User: A loop aspartate sits amid this antibody Fv's site on a DUF4325 domain-containing protein from Acidithiobacillus. What surrounds it?

Target: MTTSTGIFRVRMRSQFPMATRLNGMDAREYLLSMLREHDVVVLDFENSAPTPSFADECVGRLAQTLGFGSFKSRIRMANVPSPAKPLIKHVVMRRTREVAVP

Starting design: VH: QVQLQQSGPRLVRPSQTLSLTCAISGDSVSSSDYRWSWIRQSPSRGLEWLGYTFYYKKLSDDYAVSVKSRITVNPDTSRNQFTLQLNSVTPEDTALYYCARRTFSLKNVIFAFQYWGQGTLVTVSS VL: QSALTQPASVSGSPGQSITISCTGTSSDIEFFGYISWYQQHPDKAPKVLLYEVSKRASGVSSRFSGSKSGNTASLTISGLQAEDQADYHCSSLSESNQWVFGGGTKLTVL

Here is the predicted structure of the unmutated complex.
Amino acid sequence: MTTSTGIFRVRMRSQFPMATRLNGMDAREYLLSMLREHDVVVLDFENSAPTPSFADECVGRLAQTLGFGSFKSRIRMANVPSPAKPLIKHVVMRRTREVAVP
Amino acid sequence: QVQLQQSGPRLVRPSQTLSLTCAISGDSVSSSDYRWSWIRQSPSRGLEWLGYTFYYKKLSDDYAVSVKSRITVNPDTSRNQFTLQLNSVTPEDTALYYCARRTFSLKNVIFAFQYWGQGTLVTVSS
Amino acid sequence: QSALTQPASVSGSPGQSITISCTGTSSDIEFFGYISWYQQHPDKAPKVLLYEVSKRASGVSSRFSGSKSGNTASLTISGLQAEDQADYHCSSLSESNQWVFGGGTKLTVL
């Protein structure tokens, strides 16, 4: 029986090694597939930090592929450890060029 | 330009199956960029979403909890249309039925129903 | 039963501004936070005006605007005109992946 939630949750730590660009690419491809089936996808980091290379390849390039508007409306983050929050913001903003006023 | 043209009977007896068709011109029912929906409207319940179908790798659907046990929405690629079947109808199913399309592509998801059919008033009575 | 609450009717005079409210639970309206609004003239299908709270659909006048505060969304029509007389419906995608609608508001232009 299919669960009828409005969100598809991805347990990032449990499903992916959160290091290396290759693993980041694999995670991104999975997320893109889920975004074809679900309105919103939650990236649940389970209080674990990705490496910078994984974060850029998985999340930064995902944002680049979707565009910033679609990324904001369709991707939610959960259980991101405080030290990793600036990293994730950085890779998303860098890849979408959504920069605050100079 | 997309158009949604509805057809189907306007009177259905209680306990029978209500069947409606929505013909699509200007787009393909099998496109993965759209979700094809049924919505009904009655004075007592207002607008009610009933369910949708869409294609991605295989056919998928989801339905409103209130009708989930009685409803099927099926696309027909050969005729470029999709249908609503609602089983075991009662007078409470009397309503104006609409088909509708919602955009759902990777870069562009619209959280609204942008295109609507003309509506079909269906009366369920003895 | 309607998951979103709207006033049954509102009225205004030409040139005035009016606001229609749409209130729901956190699960039905605030969880995704995306509200849409539809205009429906008699014997016509609904026509989308706004989506994602405040984004106007193509061809919709800037007289129509939307906002949200907590679990209440609002549609504001400024510079009211006779052709604005219609029914107005709000809608949201709920946490349970159910599309829910308000009961509708009849706008009368006096």

Expert: Everything said here about structures and binding comes from computational prediction, not measurement. Numbering is sequential along each chain; binder residues carry VH or VL, and the rest are the target's.

That aspartate, D39, forms salt bridges with VH R35 and VH R102, while VH F104, VH F111 and VL L93 lie against it. Nearby, CDR-H2 covers R36 and E37 on a target helix, and CDR-L1 meets strand residues I7, V40 and R76.

User: Assume VH Y56W and VH R102N are introduced. Is binding predicted to drop?

Expert: Yes, it is predicted to drop sharply. In the starting design, VH Y56 in CDR-H2 rests on R36 and E37, and VH R102 in CDR-H3 pairs with D39. The variant has no reliable placement on the target. Neutral asparagine cannot keep the salt bridge, a plausible cause, though neither substitution is isolated.

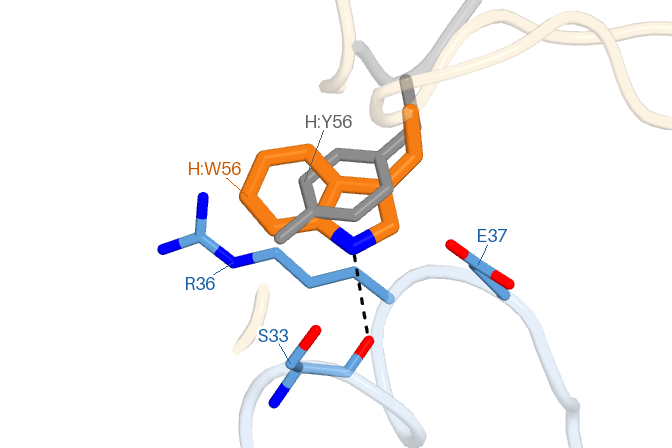
VH Y56W, with the old side chain gray, the new one orange, and target S33, R36 and E37 blue. These views use one predicted model apiece and draw its polar contacts as dashes; the text counts only contacts that most of the models share.

User: Are VH Y56L, VH R102E and VH S105D likely to make the binder stickier?

Expert: No, it is predicted to be far less sticky, with no dependable binding geometry. Leucine removes the ring over R36 and E37, and aspartate replaces a CDR-H3 serine that only grazes R74. Glutamate puts a negative charge where arginine pairs with D39, so repulsion may contribute.

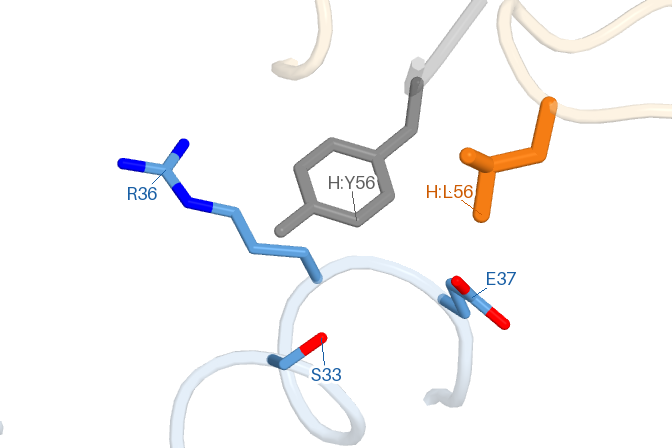
VH Y56L near target S33, R36 and E37, with the variant laid onto the earlier design's pose.

User: Do VL F32S and VL S94V weaken or strengthen the grip?

Expert: They greatly strengthen the predicted grip, and both carry forward in the best design so far. In CDR-L1, serine gives up phenylalanine's packing on I7 and V40 and its backbone hydrogen bond to R76. In CDR-L3, valine brushes T5 and G6, where serine has no lasting contact.

Elsewhere, VH F111 gains V40, VL S96 hydrogen-bonds to H38 and the VH S105 backbone bonds to R74, while losses include the salt bridge from VH D33 to R36. The benefit may come from the loops settling differently.

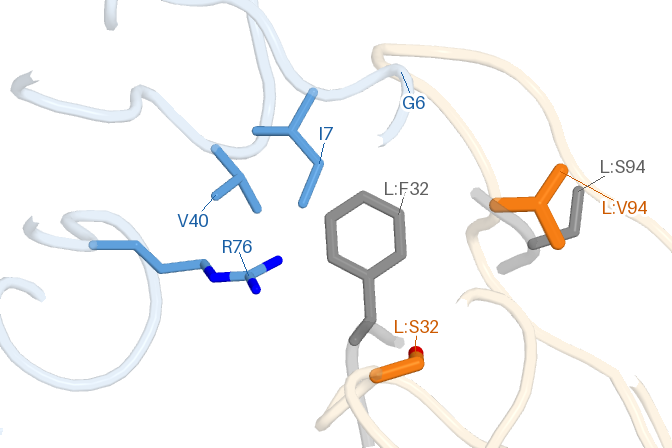
VL F32S and VL S94V with target G6, I7, V40 and R76.

User: Could VH R35T, VH Y56F and VL E52R boost affinity?

Expert: No, they are expected to reduce it. Threonine in CDR-H1 loses arginine's salt bridge to D39 and hydrogen bond to the E37 backbone. VH F56 keeps the packing on R36, while VL R52 in CDR-L2 leans on S73 without glutamate's hydrogen bond. The lost polar contacts may account for the decline.

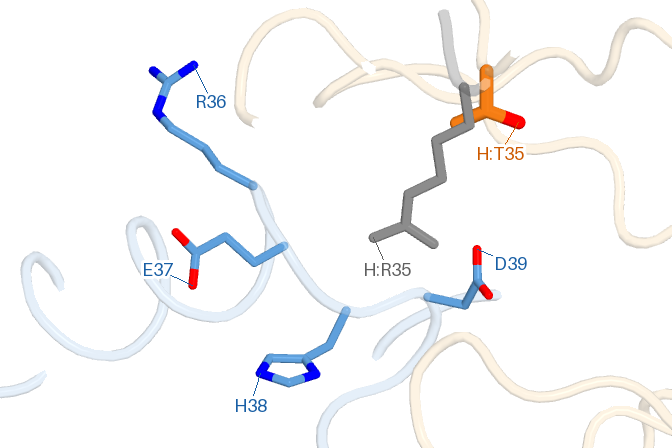
VH R35T with target R36, E37, H38 and D39.

User: Assume VH F104W and VL Y34S go in. Is binding predicted to drop?

Expert: Yes, predicted binding drops steeply. VH F104 in CDR-H3 nestles among R36, H38, D39 and R74, while VL Y34 in CDR-L1 touches V40 and hydrogen-bonds to the S73 backbone. The variant yields no trustworthy complex. Tryptophan may crowd its niche, and serine may be too short to replace tyrosine.

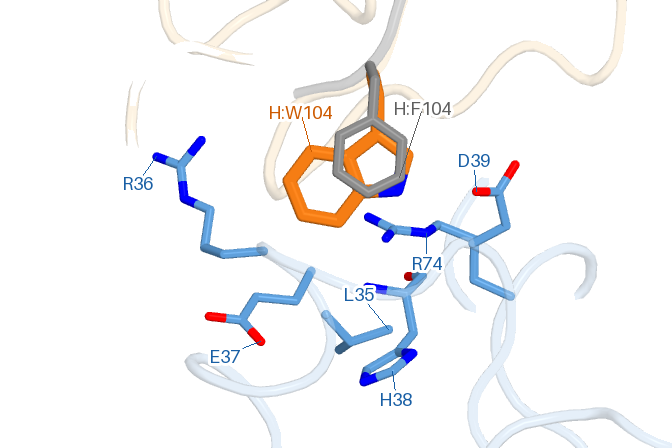
VH F104W near target R36, H38, D39 and R74, with the variant overlaid on the earlier pose.

User: Are VL F31A, VL L93I and VL S96R likely to make it stickier?

Expert: No, it is modelled as much less sticky. VL S96 in CDR-L3 pairs backbones with G6, contacts F8 and hydrogen-bonds to H38; arginine merely skims S4 and G6. Isoleucine loosens leucine's packing on D39, and VL position 31 stays at the fringe of R76. VL N97 also loses its bond to the E37 backbone, suggesting that CDR-L3 sits less snugly.

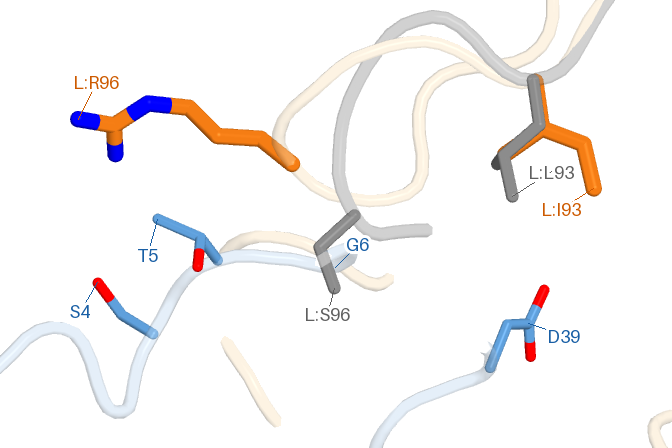
VL S96R and VL L93I near target S4, G6 and D39, with the old binder laid onto the new pose.

User: Do VH F104Y, VL E52K and VL E95Y weaken or strengthen the grip?

Expert: They weaken the computed grip severely. The original residues supply the ring beside H38 and D39, a hydrogen bond to S73 and packing on G6, respectively. The variant's position is too uncertain to assign contacts. An added hydroxyl in a close-fitting niche could be costly, as could removing the glutamates.

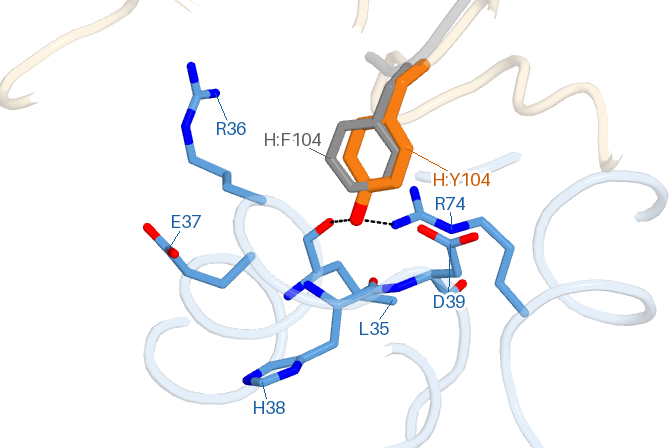
VH F104Y with target L35 through D39 and R74.

User: Could VH Y56F, VH F104G and VH F111R boost affinity?

Expert: No, predicted affinity falls a long way, and no convincing arrangement emerges. VH Y56F keeps a ring that could meet R36, but glycine strips away the one beside H38 and D39. Arginine replaces another CDR-H3 ring, which lies on D39, V40 and S73. Losing that aromatic surface is a likely explanation.

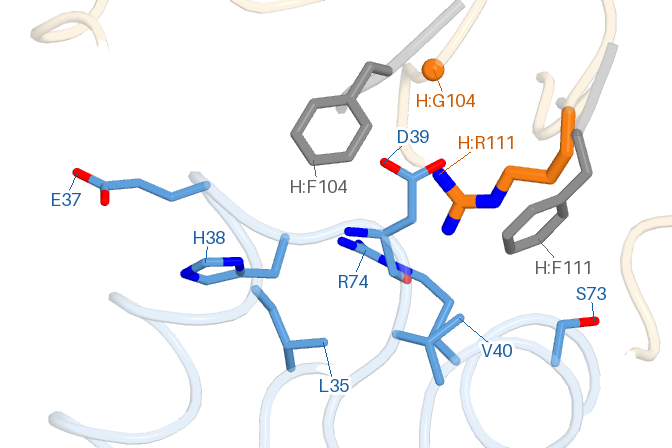
VH F111R and VH F104G near target H38, D39, V40 and S73, with the variant overlaid on the earlier pose.

User: Assume VL F31D, VL V94T and VL N97E are introduced. Is binding predicted to drop?

Expert: Yes, it is predicted to drop. VL position 31 still only grazes R76, and VL position 94 shifts its faint contact from T5 and G6 to I7. Glutamate trades asparagine's bond to the E37 backbone for packing on T5 and I7. VL S96 loses its bond to H38, and a new salt bridge from VL E95 to R76 apparently fails to compensate.

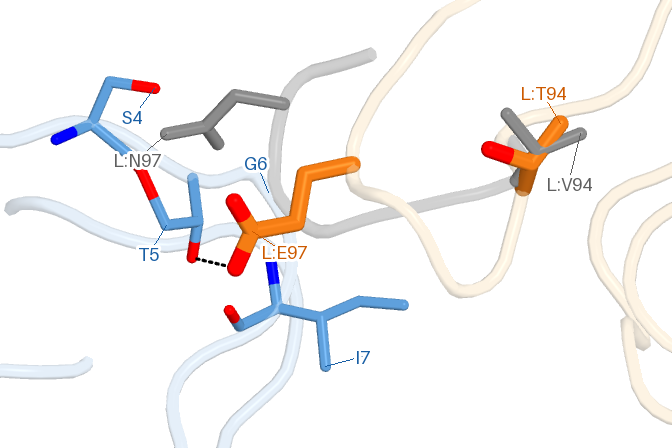
VL N97E and VL V94T near target S4 through I7, with the old binder laid onto the new pose.

User: Are VH L59R, VL F31K and VL N97G likely to make it stickier?

Expert: Yes, it is predicted to be stickier, and all three join the best design so far. Arginine in CDR-H2 brushes M1 and T2, where leucine has no stable contact. Lysine drops the faint touch on R76, and glycine exchanges the E37 bond for light contact with G6 and I7.

VH Y52 now hydrogen-bonds to the S4 backbone and VH F54 meets S4 and E37, although VH R35 loses its bonds to E37 and D39, and VL L93 leaves D39. Closer engagement of the target's N-terminal tail may outweigh those losses.

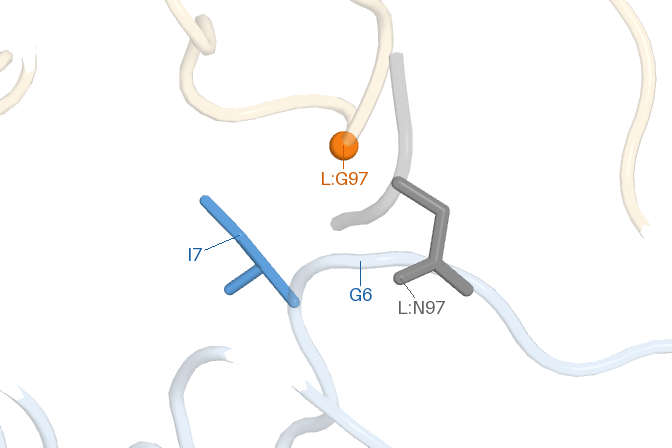
VL N97G near target G6 and I7, with the old binder laid onto the new pose.

User: Do VH K58Y, VH F104Y and VL K55N weaken or strengthen the grip?

Expert: They greatly weaken the modelled grip. VH Y58 in CDR-H2 swaps lysine's hold on T2 for a hydrogen bond to E37, and VL N55 in CDR-L2 loses a marginal contact with S73. VH Y104 keeps its packing and adds hydrogen bonds to R74 and the L35 and H38 backbones. However, VH Y52 and VH F54 release S4, and VH L106 leaves R36. The new bonds may not repay a loosened tail and the cost of burying a hydroxyl.

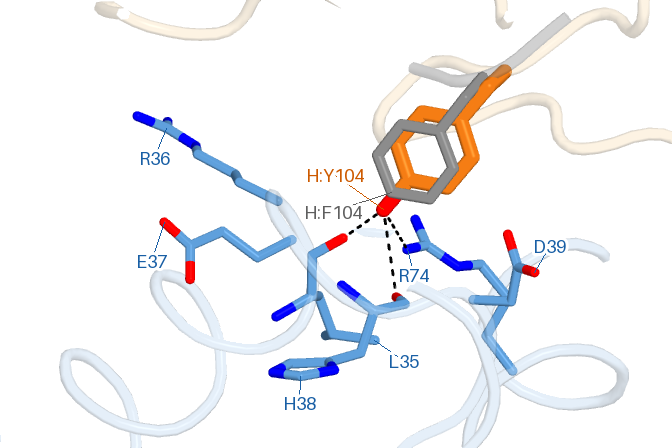
VH F104Y with target L35, R36, H38, D39 and R74.

User: Could VH S105E, VL K31F and VL S32Y boost affinity?

Expert: Yes, they are expected to boost it, and this variant becomes the best design so far. VL F31 lies against R76, which lysine does not engage, while VL Y32, like serine, has no persistent contact. VH E105 loses serine's backbone bond to R74 but stays close, perhaps favored by the opposite charge.

VH S60 gains a hydrogen bond to T2, VH K107 bonds to the T65 backbone and VL L93 regains D39, while VH F104 leaves R74 and VH L106 leaves L32. No single substitution can take the credit.

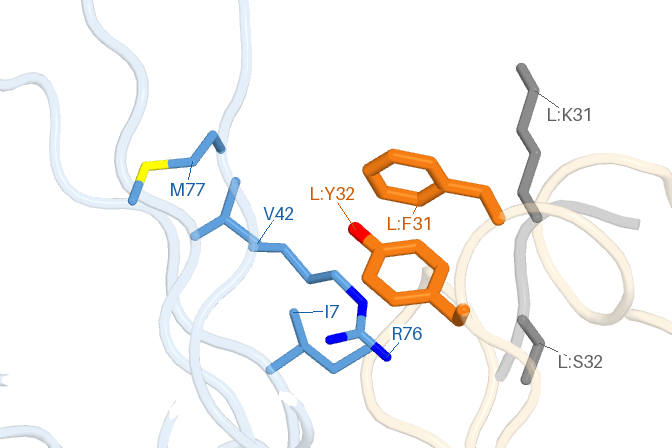
VL K31F and VL S32Y with target I7, V42, R76 and M77.

User: Assume VH Y56D, VH R102F and VL G97Y go in. Is binding predicted to drop?

Expert: Yes, it is predicted to drop heavily, leaving no credible pose. Aspartate replaces the ring over R36 and E37, and phenylalanine cannot form the salt bridge to D39. VL G97 pairs its backbone with G6, a close approach that tyrosine might obstruct. Any of these could contribute.

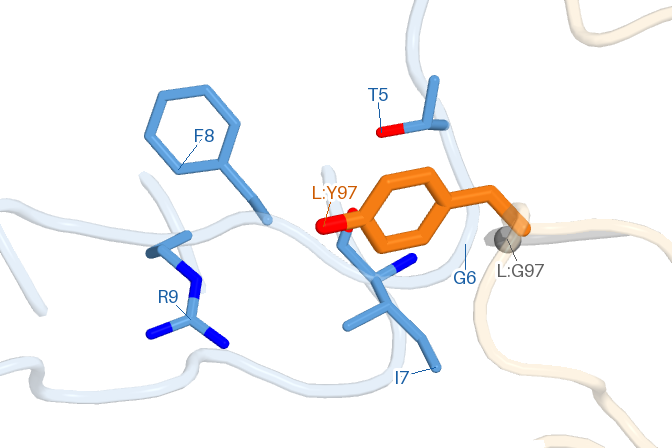
VL G97Y near target T5 through R9, with the variant overlaid on the earlier pose.

User: Are VH Y52R, VL S96N and VL G97N likely to make it stickier?

Expert: No, it is computed to be far less sticky. Arginine in CDR-H2 loses tyrosine's bond to the S4 backbone and just reaches E37. VL N96 grazes G6, where serine now has no firm contact, and VL N97 replaces glycine's backbone pairing with glancing contacts. VH F54, VH K58 and VH R59 also lose packing on the tail, whose release probably matters more than the contacts CDR-H3 gains with L66 and S70.

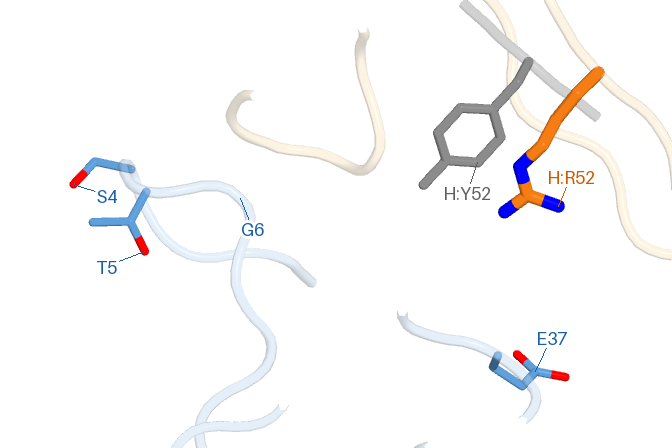
VH Y52R with target S4, T5, G6 and E37.

User: Do VH Y56W, VL F31I and VL E95Y weaken or strengthen the grip?

Expert: Neither: the predicted grip is essentially unchanged, and they are not kept. Tryptophan covers R36 and E37 as tyrosine does. Isoleucine loses the packing on R76, while VL Y95 exchanges a faint touch on I7 for a hydrogen bond to R9. These effects may cancel, or each may be small.

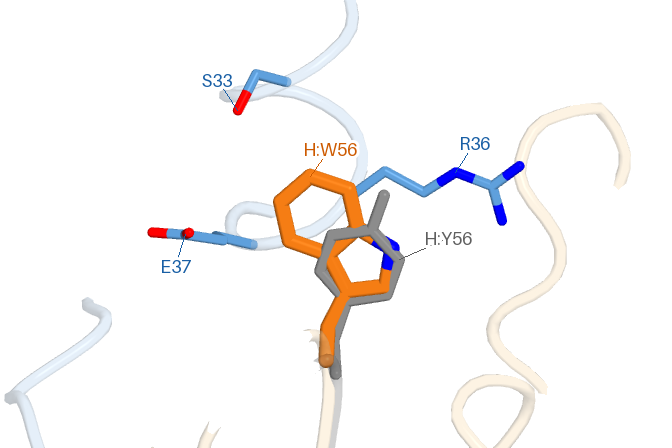
VH Y56W with target S33, R36 and E37.

User: Which design comes out best overall?

Expert: The one carrying VH L59R, VH S105E, VL F32Y, VL S94V and VL N97G relative to the start, with far better predicted binding.

Its sequence: VH: QVQLQQSGPRLVRPSQTLSLTCAISGDSVSSSDYRWSWIRQSPSRGLEWLGYTFYYKKRSDDYAVSVKSRITVNPDTSRNQFTLQLNSVTPEDTALYYCARRTFELKNVIFAFQYWGQGTLVTVSS VL: QSALTQPASVSGSPGQSITISCTGTSSDIEFYGYISWYQQHPDKAPKVLLYEVSKRASGVSSRFSGSKSGNTASLTISGLQAEDQADYHCSSLVESGQWVFGGGTKLTVL

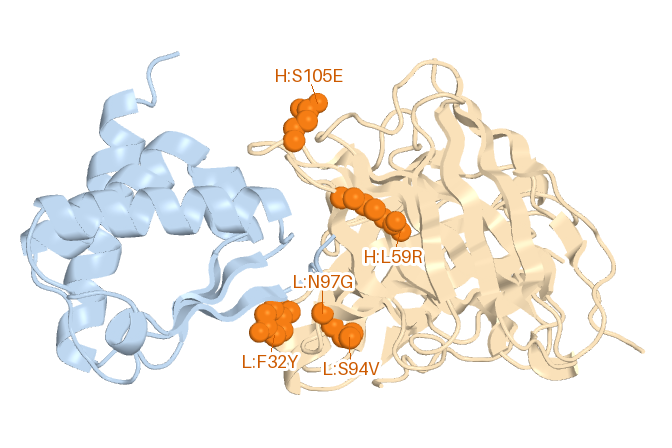
The whole final complex, with the target pale blue, the binder pale orange and side chains that differ from the start as orange spheres.

User: What does this target want from a binder?

Expert: The predictions favor a positive charge at VH R102 facing D39, flanked by phenylalanines at VH 104 and VH 111, with hydrophobic VH L106 against the helices. They favor an aromatic ring at VH 56 over R36 and E37, where tryptophan appears tolerable, and hydrogen bonds to S73 from VL Y34 and VL E52. They also favor holding the N-terminal tail through VH Y52, the stretch from VH K58 to VH D62, and a small residue, glycine, at VL 97.

Variants that replace VH R102, alter VH F104 or loosen the tail all fare much worse in the predictions, although each carries several substitutions. Those are the changes to avoid, even when they offer extra hydrogen bonds.